The target was a DUF596 domain-containing protein from Enterobacterales.

Target sequence: MKPIIPDSLYEERAYTLEGMAIDALWGVSCPDEDIWNDAFPFEEKKEYFFAFLQRLLQDGKIKLASRGKFLEGSVDEQIALYREKFPKNQEEMDADAFDGFWFLTEECPGGIVWIHDSGYEDWT

Starting minibinder sequence: SINLEKLKEVLKGKEVHTIAGRMQRIVLMKLGREGKMTVEESRKVPDKGREIADKKGVEEAAREVGDFLMKEYPEERDLVEAFLEAL

Here is the predicted structure of the unmutated complex.
Amino acid sequence: MKPIIPDSLYEERAYTLEGMAIDALWGVSCPDEDIWNDAFPFEEKKEYFFAFLQRLLQDGKIKLASRGKFLEGSVDEQIALYREKFPKNQEEMDADAFDGFWFLTEECPGGIVWIHDSGYEDWT
Amino acid sequence: SINLEKLKEVLKGKEVHTIAGRMQRIVLMKLGREGKMTVEESRKVPDKGREIADKKGVEEAAREVGDFLMKEYPEERDLVEAFLEAL
């Protein structure tokens, strides 16, 4: 089930997440009442994450980069790559370490670069 | 629970801003899930970190936020020190 993210929630999270790394987006990829909910279903959290990520990319608020280079391809192509590589479940996300560990591994296609209105690129 | 050895290993060679951001996220999420911090309280820590970084740079902000977290939540000392050691 694909989440519908209200404009107000999107704008609030874009504002509060600015400058933060991509695993912070993963951490808040849920309704506000579920921020601390360890039992929030992984598949629902994943779809929240991709909905936010896609919208941030489409609006030009961020770009994705790896090893100092922006990822190639359209937004849709980059999302497809990310979905392909993404952990299949919470156990793979954690890898016996902690929630979000996968984002620090070489399997992760890239991290966030925030694009400020001034044109300043904030590499995370 | 958090595996500190894997954490220390994955942090090797990461940039200061990555270490700082991960420290805040991981420590605050842990405290929130344990009922020791509300969502509202947790948002204040990044705000303070950004304020310090604007004045003194990201590394100093990370150290000051880490010191605050260890003082307020001494049970998290080992976790916070793993991040600070990587700076």

All the structures and outcomes described here were predicted by computation, and none was measured in an experiment.

The first step, binder Gly49 to Tyr, scored about level with the starting design. Neither residue made a lasting contact with the target from this spot in helix 3, so the added ring apparently found nothing to engage. The starting design remained the running best.

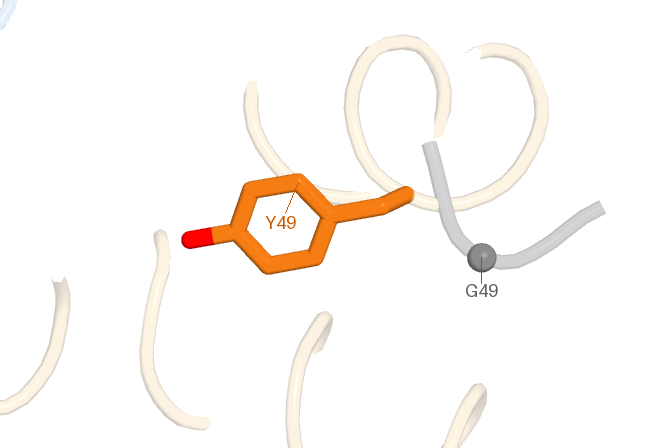
Gly49 to Tyr, with the old residue in gray and the new in orange; target residues, blue in the close-ups, are too distant to appear here. The close-ups each come from a single predicted structure, whose polar contacts are dashed; some don't hold up in repeat predictions, and the text doesn't count them.

Next came Val10 to Phe in the binder's helix 1, which was expected to reduce affinity. Valine had rested against the target's Phe101 and Leu104, whereas the variant could not be placed reliably on the target. The larger ring may have been too bulky for that hydrophobic patch, and valine stayed.

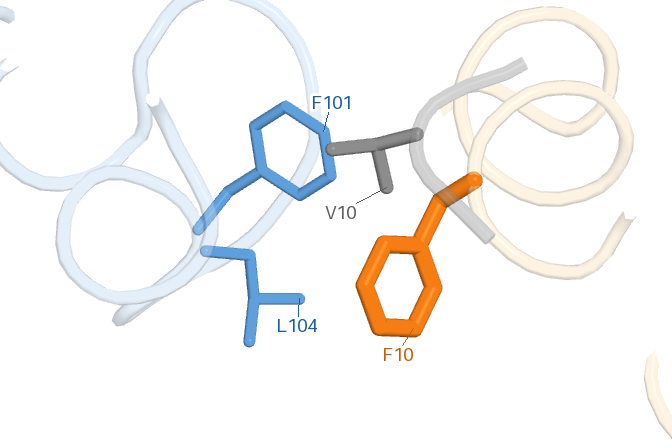
Val10 to Phe, with target residues Phe101 and Leu104.

Pairing Val10 to Phe with Arg33 to Leu also scored below the running best. Arg33, in helix 2, had lain against the target's Trp36 and Asp38 and formed salt bridges with Asp38 and Asp99, which leucine cannot do. No dependable binding arrangement emerged, but Phe10 alone had already had that effect, so the leucine's share was unclear. Neither mutation was kept.

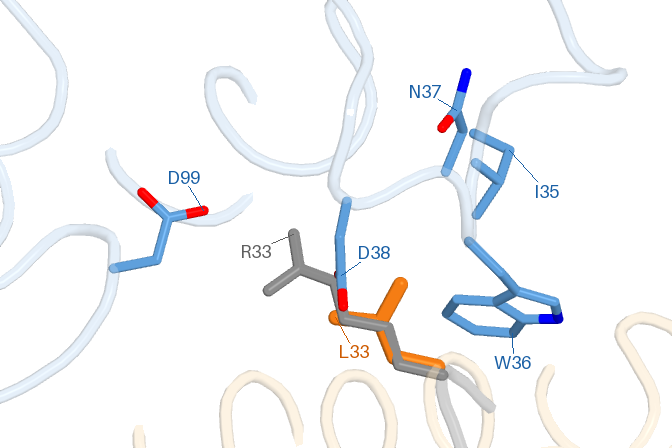
Arg33 to Leu, with the variant laid onto the earlier pose, near target residues including Trp36, Asp38 and Asp99.

Leu7 to Ala together with Thr38 to Ser was expected to reduce affinity and was set aside. In the binder's helix 1, Leu7 had leaned on the target's Phe98, while the loop residue Thr38 had only grazed target Trp36. The variant's position on the target was uncertain. Losing hydrophobic cover over Phe98 seemed the likelier cause, although the two mutations were not separated.

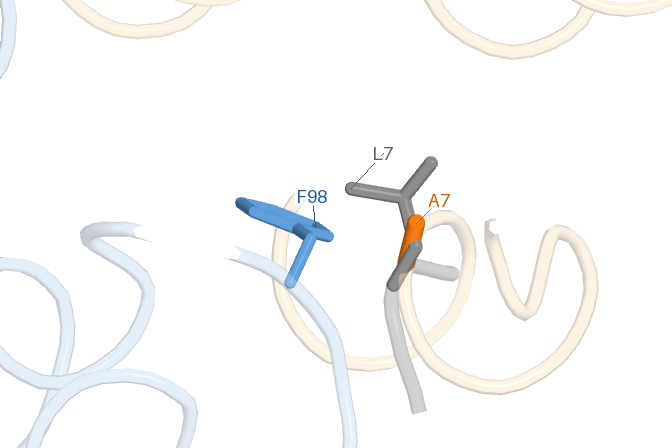
Leu7 to Ala, with target residue Phe98.

Arg33 to Lys left predicted affinity about the same. Lysine preserved the salt bridges to the target's Asp38 and Asp99 but gave up the packing against Trp36, and the binder's Arg25 lost its links to Asp99. Either positive side chain seemed able to serve this acidic patch, and arginine was retained.

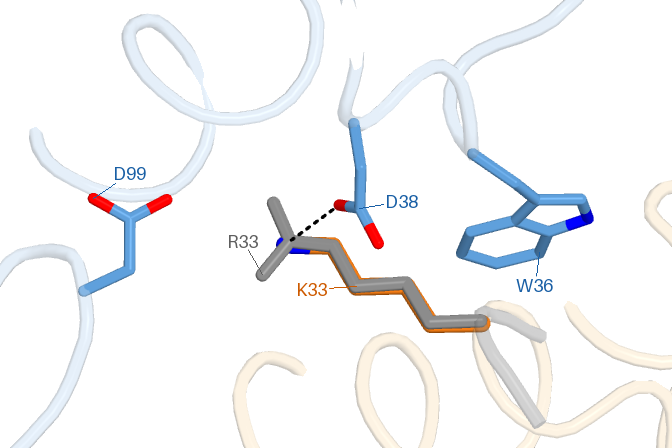
Arg33 to Lys, with target residues Trp36, Asp38 and Asp99.

With Val39 to Met, in helix 3, the design scored on a par with the running best. Methionine touched the same target residues as valine, Ile35 and Trp36, so its extra length brought no new partner. Elsewhere, the binder's Arg25 lost polar contacts with target Asp23 and Asp99. The mutation was not carried forward.

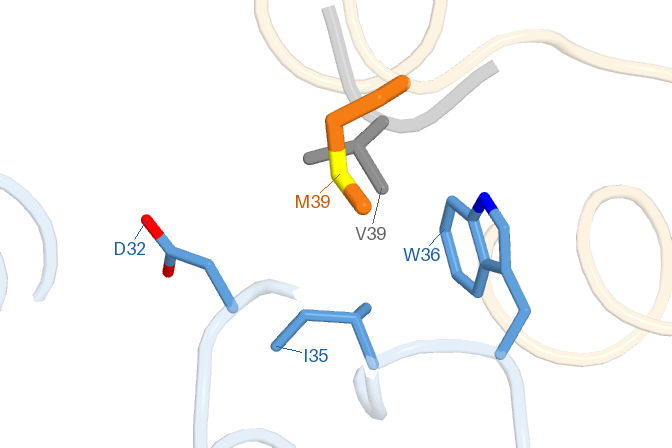
Val39 to Met, with target residues Asp32, Ile35 and Trp36.

The following step combined Lys6 to Val with Lys14 to Met and scored below the running best. Lys6, in helix 1, had hydrogen-bonded to the backbone of the target's Ala95 and lain along Asp96 and Ala97. Lys14, in the loop after that helix, had touched target Leu104. Without them, no clear binding mode was predicted. Valine's short, nonpolar side chain may have suited the target loop poorly, but the cost could not be assigned to either mutation, and both lysines stayed.

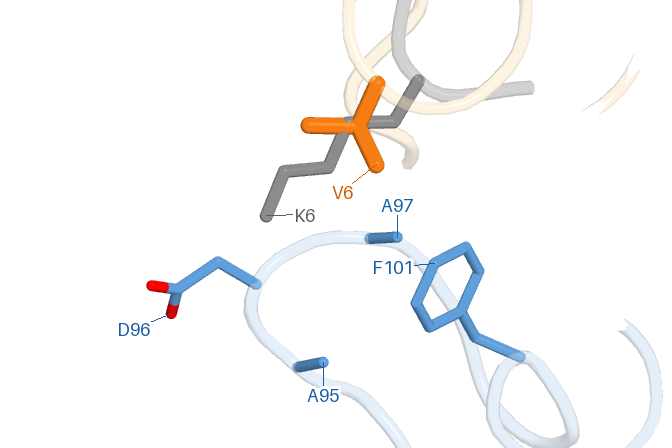
Lys6 to Val, with target residues Ala95, Asp96, Ala97 and Phe101.

Arg22 to Ala combined with Asp54 to Met was expected to enhance affinity, and the pair entered the running best. In helix 2, alanine gave up arginine's packing and salt bridge with the target's Asp23 but still touched Leu104. In helix 3, methionine reached target Tyr120, where aspartate had made no stable contact.

Elsewhere, the binder's Lys14 gained a salt bridge to target Glu106, and its Val10 and Arg43 picked up target Thr105 and Thr16, respectively. Salt bridges from binder Arg25 to target Asp99 and from binder Arg33 to target Asp38 disappeared. Less crowding at position 22 or new packing at position 54 could have helped, but neither mutation was tried alone.

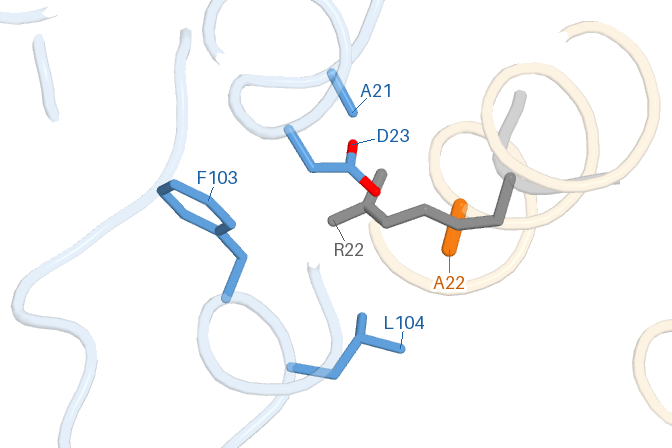
Arg22 to Ala, with target residues Ala21, Asp23, Phe103 and Leu104.

On this new background, Lys14 to Arg made no appreciable difference to predicted affinity and was not adopted. Arginine held the hydrogen bond to the backbone of the target's Leu104, while losing the packing on that residue and the salt bridge to Glu106. The binder's Arg33 regained its bridge to target Asp38, which may have offset those losses.

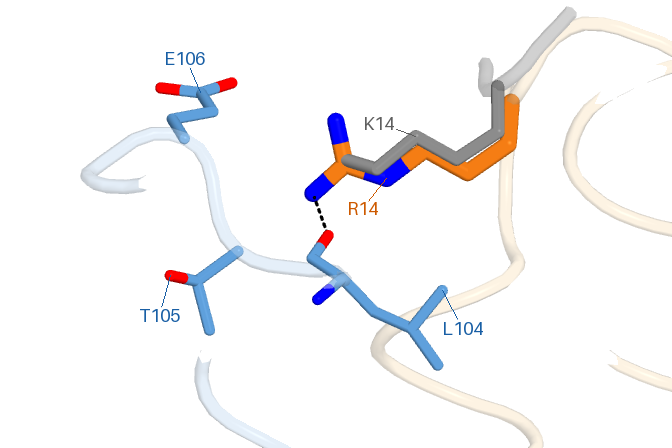
Lys14 to Arg, with target residues Leu104, Thr105 and Glu106.

Leu7 to Gln with Lys14 to Leu scored far below the running best. The first put a polar amide where leucine had met the target's Phe98, and the second removed the charge that had paired with target Glu106. The complex could no longer be modelled with confidence, and both were discarded. Like the earlier alanine variant, this suggested that position 7 needed a sizeable hydrophobic side chain, though each time a second mutation clouded the comparison.

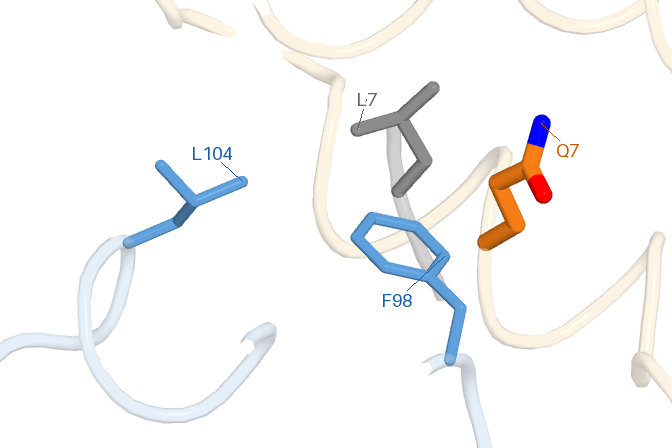
Leu7 to Gln, with target residues Phe98 and Leu104.

Val10 to Phe was then tried on the updated running best, and it was again expected to reduce affinity. The ring contacted the target's Phe101 and Leu104 but lost Thr105, and the binder shifted. Its Lys14 lost the polar links to target Leu104 and Glu106, its His17 left target Trp123, and its Arg33 came near the like charge of target Lys45. New contacts at target Trp36 and Asp38 evidently did not compensate. The ring seemed to fit only by displacing the binder, so valine remained.

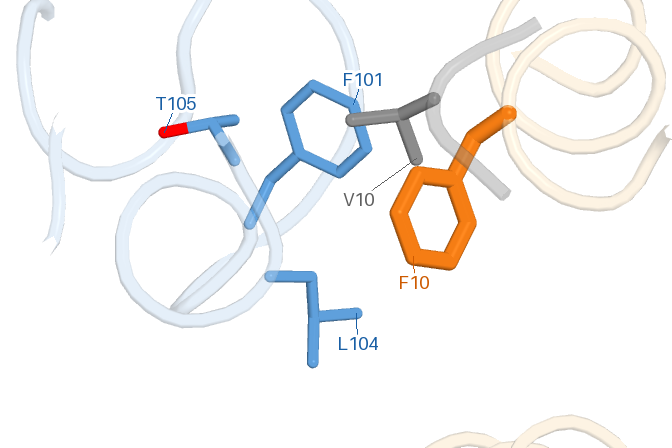
Val10 to Phe, with target residues Phe101, Leu104 and Thr105.

Changing His17 to Ile, in helix 2, gave a design that scored alongside the running best without replacing it. Histidine had touched the target's Trp123 and Thr124 and hydrogen-bonded to the Thr124 backbone, whereas isoleucine kept only the packing against Thr124. Gains elsewhere, including a salt bridge from binder Arg43 to target Asp32, may have balanced the losses.

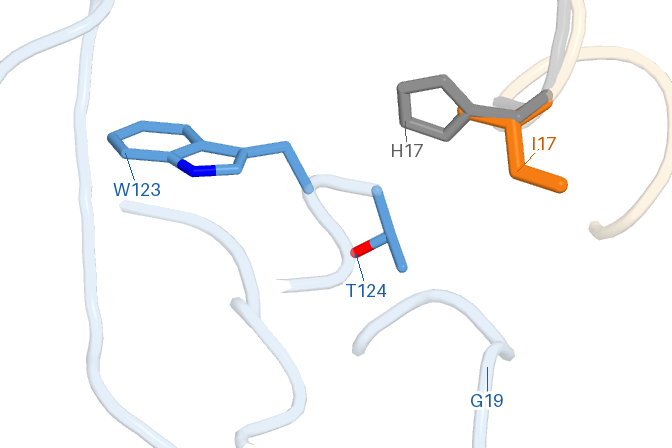
His17 to Ile, with the old binder laid onto the new pose, beside target residues Gly19, Trp123 and Thr124.

Ile2 to Ser, in the binder's opening loop, was expected to reduce affinity. Isoleucine had sat against the target's Phe98, and the small, polar serine found no consistent partner. The binder's Lys6 and Val10 also slipped off target Ala97 and Thr105, respectively. As a lone mutation, this gave more direct support to the idea that Phe98 favored hydrophobic neighbors. Isoleucine was kept.

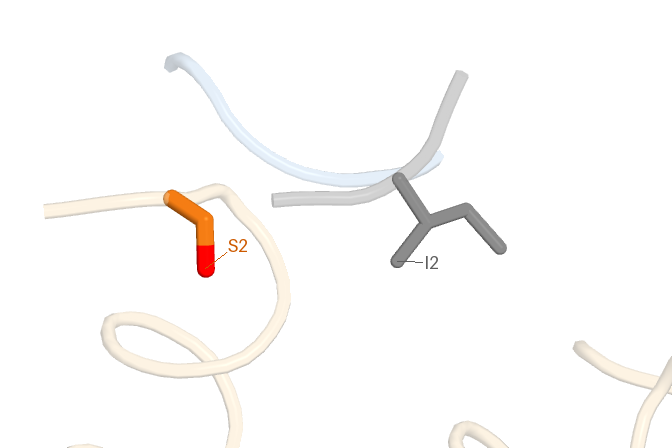
Ile2 to Ser, with the old binder laid onto the new pose and no target residue near enough to be drawn.

The next step, Gly32 to Met in helix 2, scored far above the running best and took its place. Glycine had only brushed the target's Trp36, while methionine packed against it. A flexible, sulfur-containing side chain suits the broad face of a tryptophan, and replacing glycine may also have steadied the helix. Binder Arg50 gained contact with target Tyr120, binder Val39 moved from target Ile35 to Thr16, and binder Arg33 switched its salt bridge from target Asp99 to Asp38.

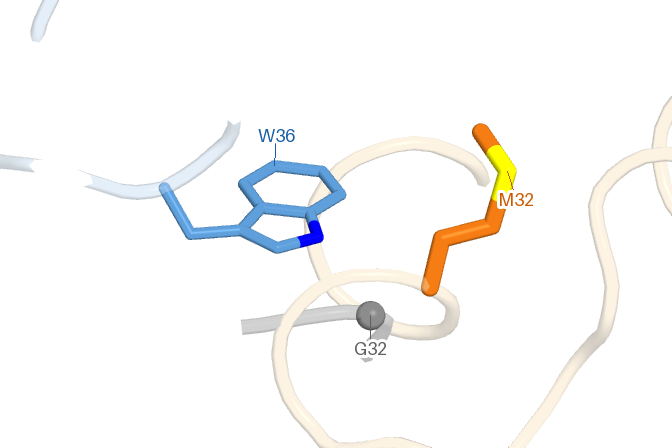
Gly32 to Met, with target residue Trp36.

Arg25 to Ser, in the same helix, was expected to enhance affinity greatly, and it too was carried forward. Arginine had lain against the target's Asp23 and Ala24, with a salt bridge to Asp23 and a hydrogen bond to the Asp99 backbone. Serine hydrogen-bonded to Asp23 and nestled against target Met20 and Ala21. One turn along, the binder's Met29 gained contacts with target Met20, Ala24 and Val28. The smaller residue probably let helix 2 settle more snugly, outweighing the lost salt bridges, including one between binder Arg50 and target Asp122.

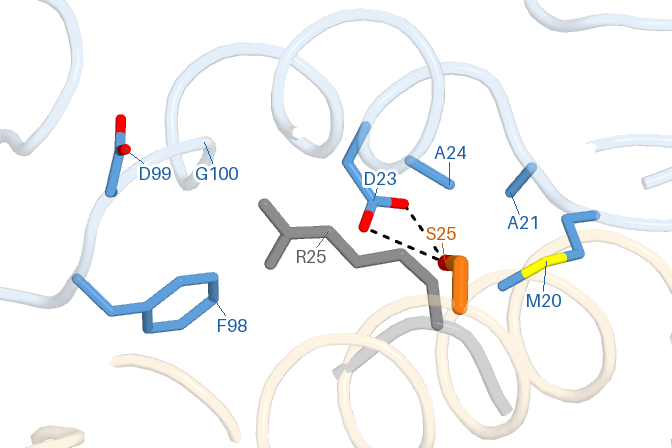
Arg25 to Ser, with target residues including Met20, Ala21, Asp23, Ala24 and Asp99.

Predicted affinity held steady with Met54 to Gln. Glutamine lay against the target's Tyr120 as methionine had, and the binder's Lys6 gained a salt bridge to target Asp96. Contact with the tyrosine therefore seemed to depend more on reach than on a strictly nonpolar side chain. The running best kept methionine.

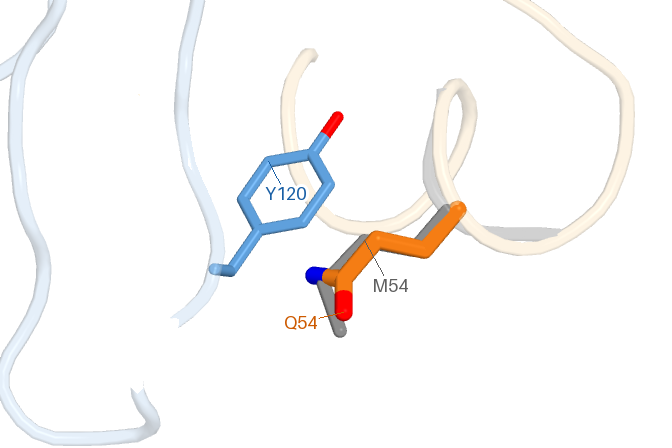
Met54 to Gln, with target residue Tyr120.

Arg33 to Lys returned on this background and scored about even with the running best. This time lysine matched both the packing against the target's Trp36 and the salt bridge to Asp38. The two long, positive side chains again appeared interchangeable, and arginine stayed.

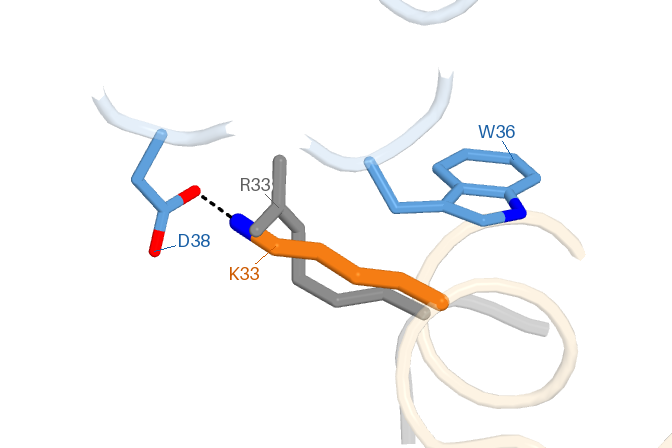
Arg33 to Lys, with target residues Trp36 and Asp38.

Leu28 to Val together with Val39 to Ser was expected to leave affinity roughly unchanged. In helix 2, valine still reached the target's Met20, while the serine in helix 3 only skimmed target Thr16. Binder Pro46 gained contact with Met20 as binder Ser25 lost it, and binder Met29 lost target Val28. The interface seemed to absorb the smaller side chains, but neither mutation was adopted.

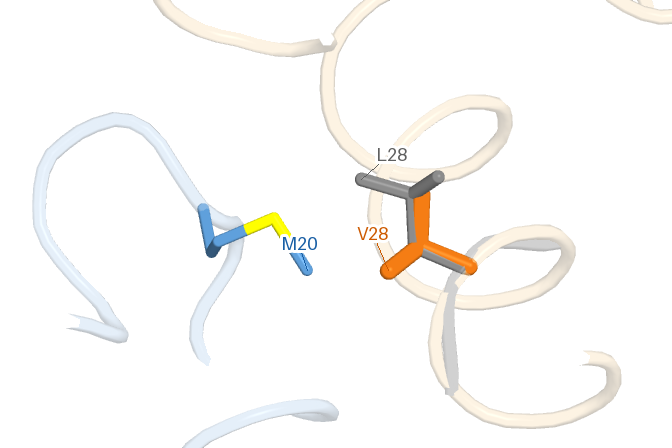
Leu28 to Val, with target residue Met20.

The overall best design carried Arg22 to Ala, Arg25 to Ser, Gly32 to Met and Asp54 to Met. It scored far above the starting design, and its interface was predicted with confidence.

Final sequence: SINLEKLKEVLKGKEVHTIAGAMQSIVLMKLMREGKMTVEESRKVPDKGREIAMKKGVEEAAREVGDFLMKEYPEERDLVEAFLEAL

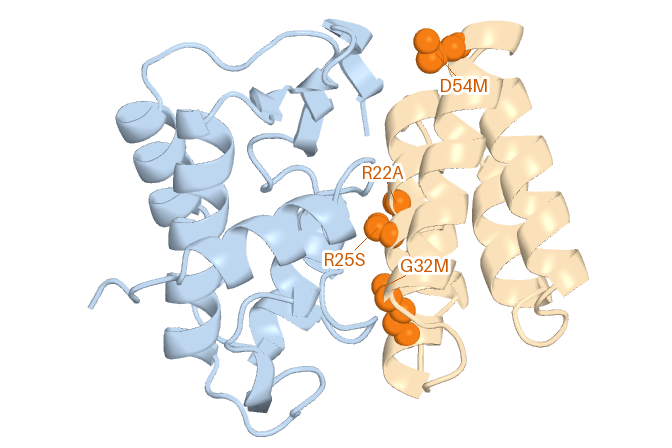
The whole final complex, with the target in pale blue, the binder in pale orange and the side chains that differ from the start as orange spheres.

Taken together, the predictions favored a binder with well-fitted hydrophobic side chains over the target's Phe98, Phe101 and Leu104. Binder Ile2, Leu7 and Ile26 covered Phe98, and a compact Val10 met the other two. Along helix 2, they favored a small, hydrogen-bonding serine at position 25 facing target Asp23, with Met29 spread over the neighboring target surface and a methionine at position 32 against target Trp36. Alanine at binder position 22 and methionine at 54 were favored as a pair, with glutamine reaching target Tyr120 about as well.

Around that core, the favored designs kept long, positive side chains at binder positions 6, 14 and 33, facing the target's Asp96, Glu106 and Asp38, and either lysine or arginine served at the latter two. Binder positions 17, 28, 39 and 49 tolerated the replacements tried without benefiting from them. The predictions argued against a bulky ring at position 10, a small polar residue at 2, arginine at 25 and glycine at 32. Less certainly, because those mutations came in pairs, they also argued against a small or polar residue at 7 and against making both 6 and 14 nonpolar. Overall, they favored close packing along helix 2, even at the price of a salt bridge.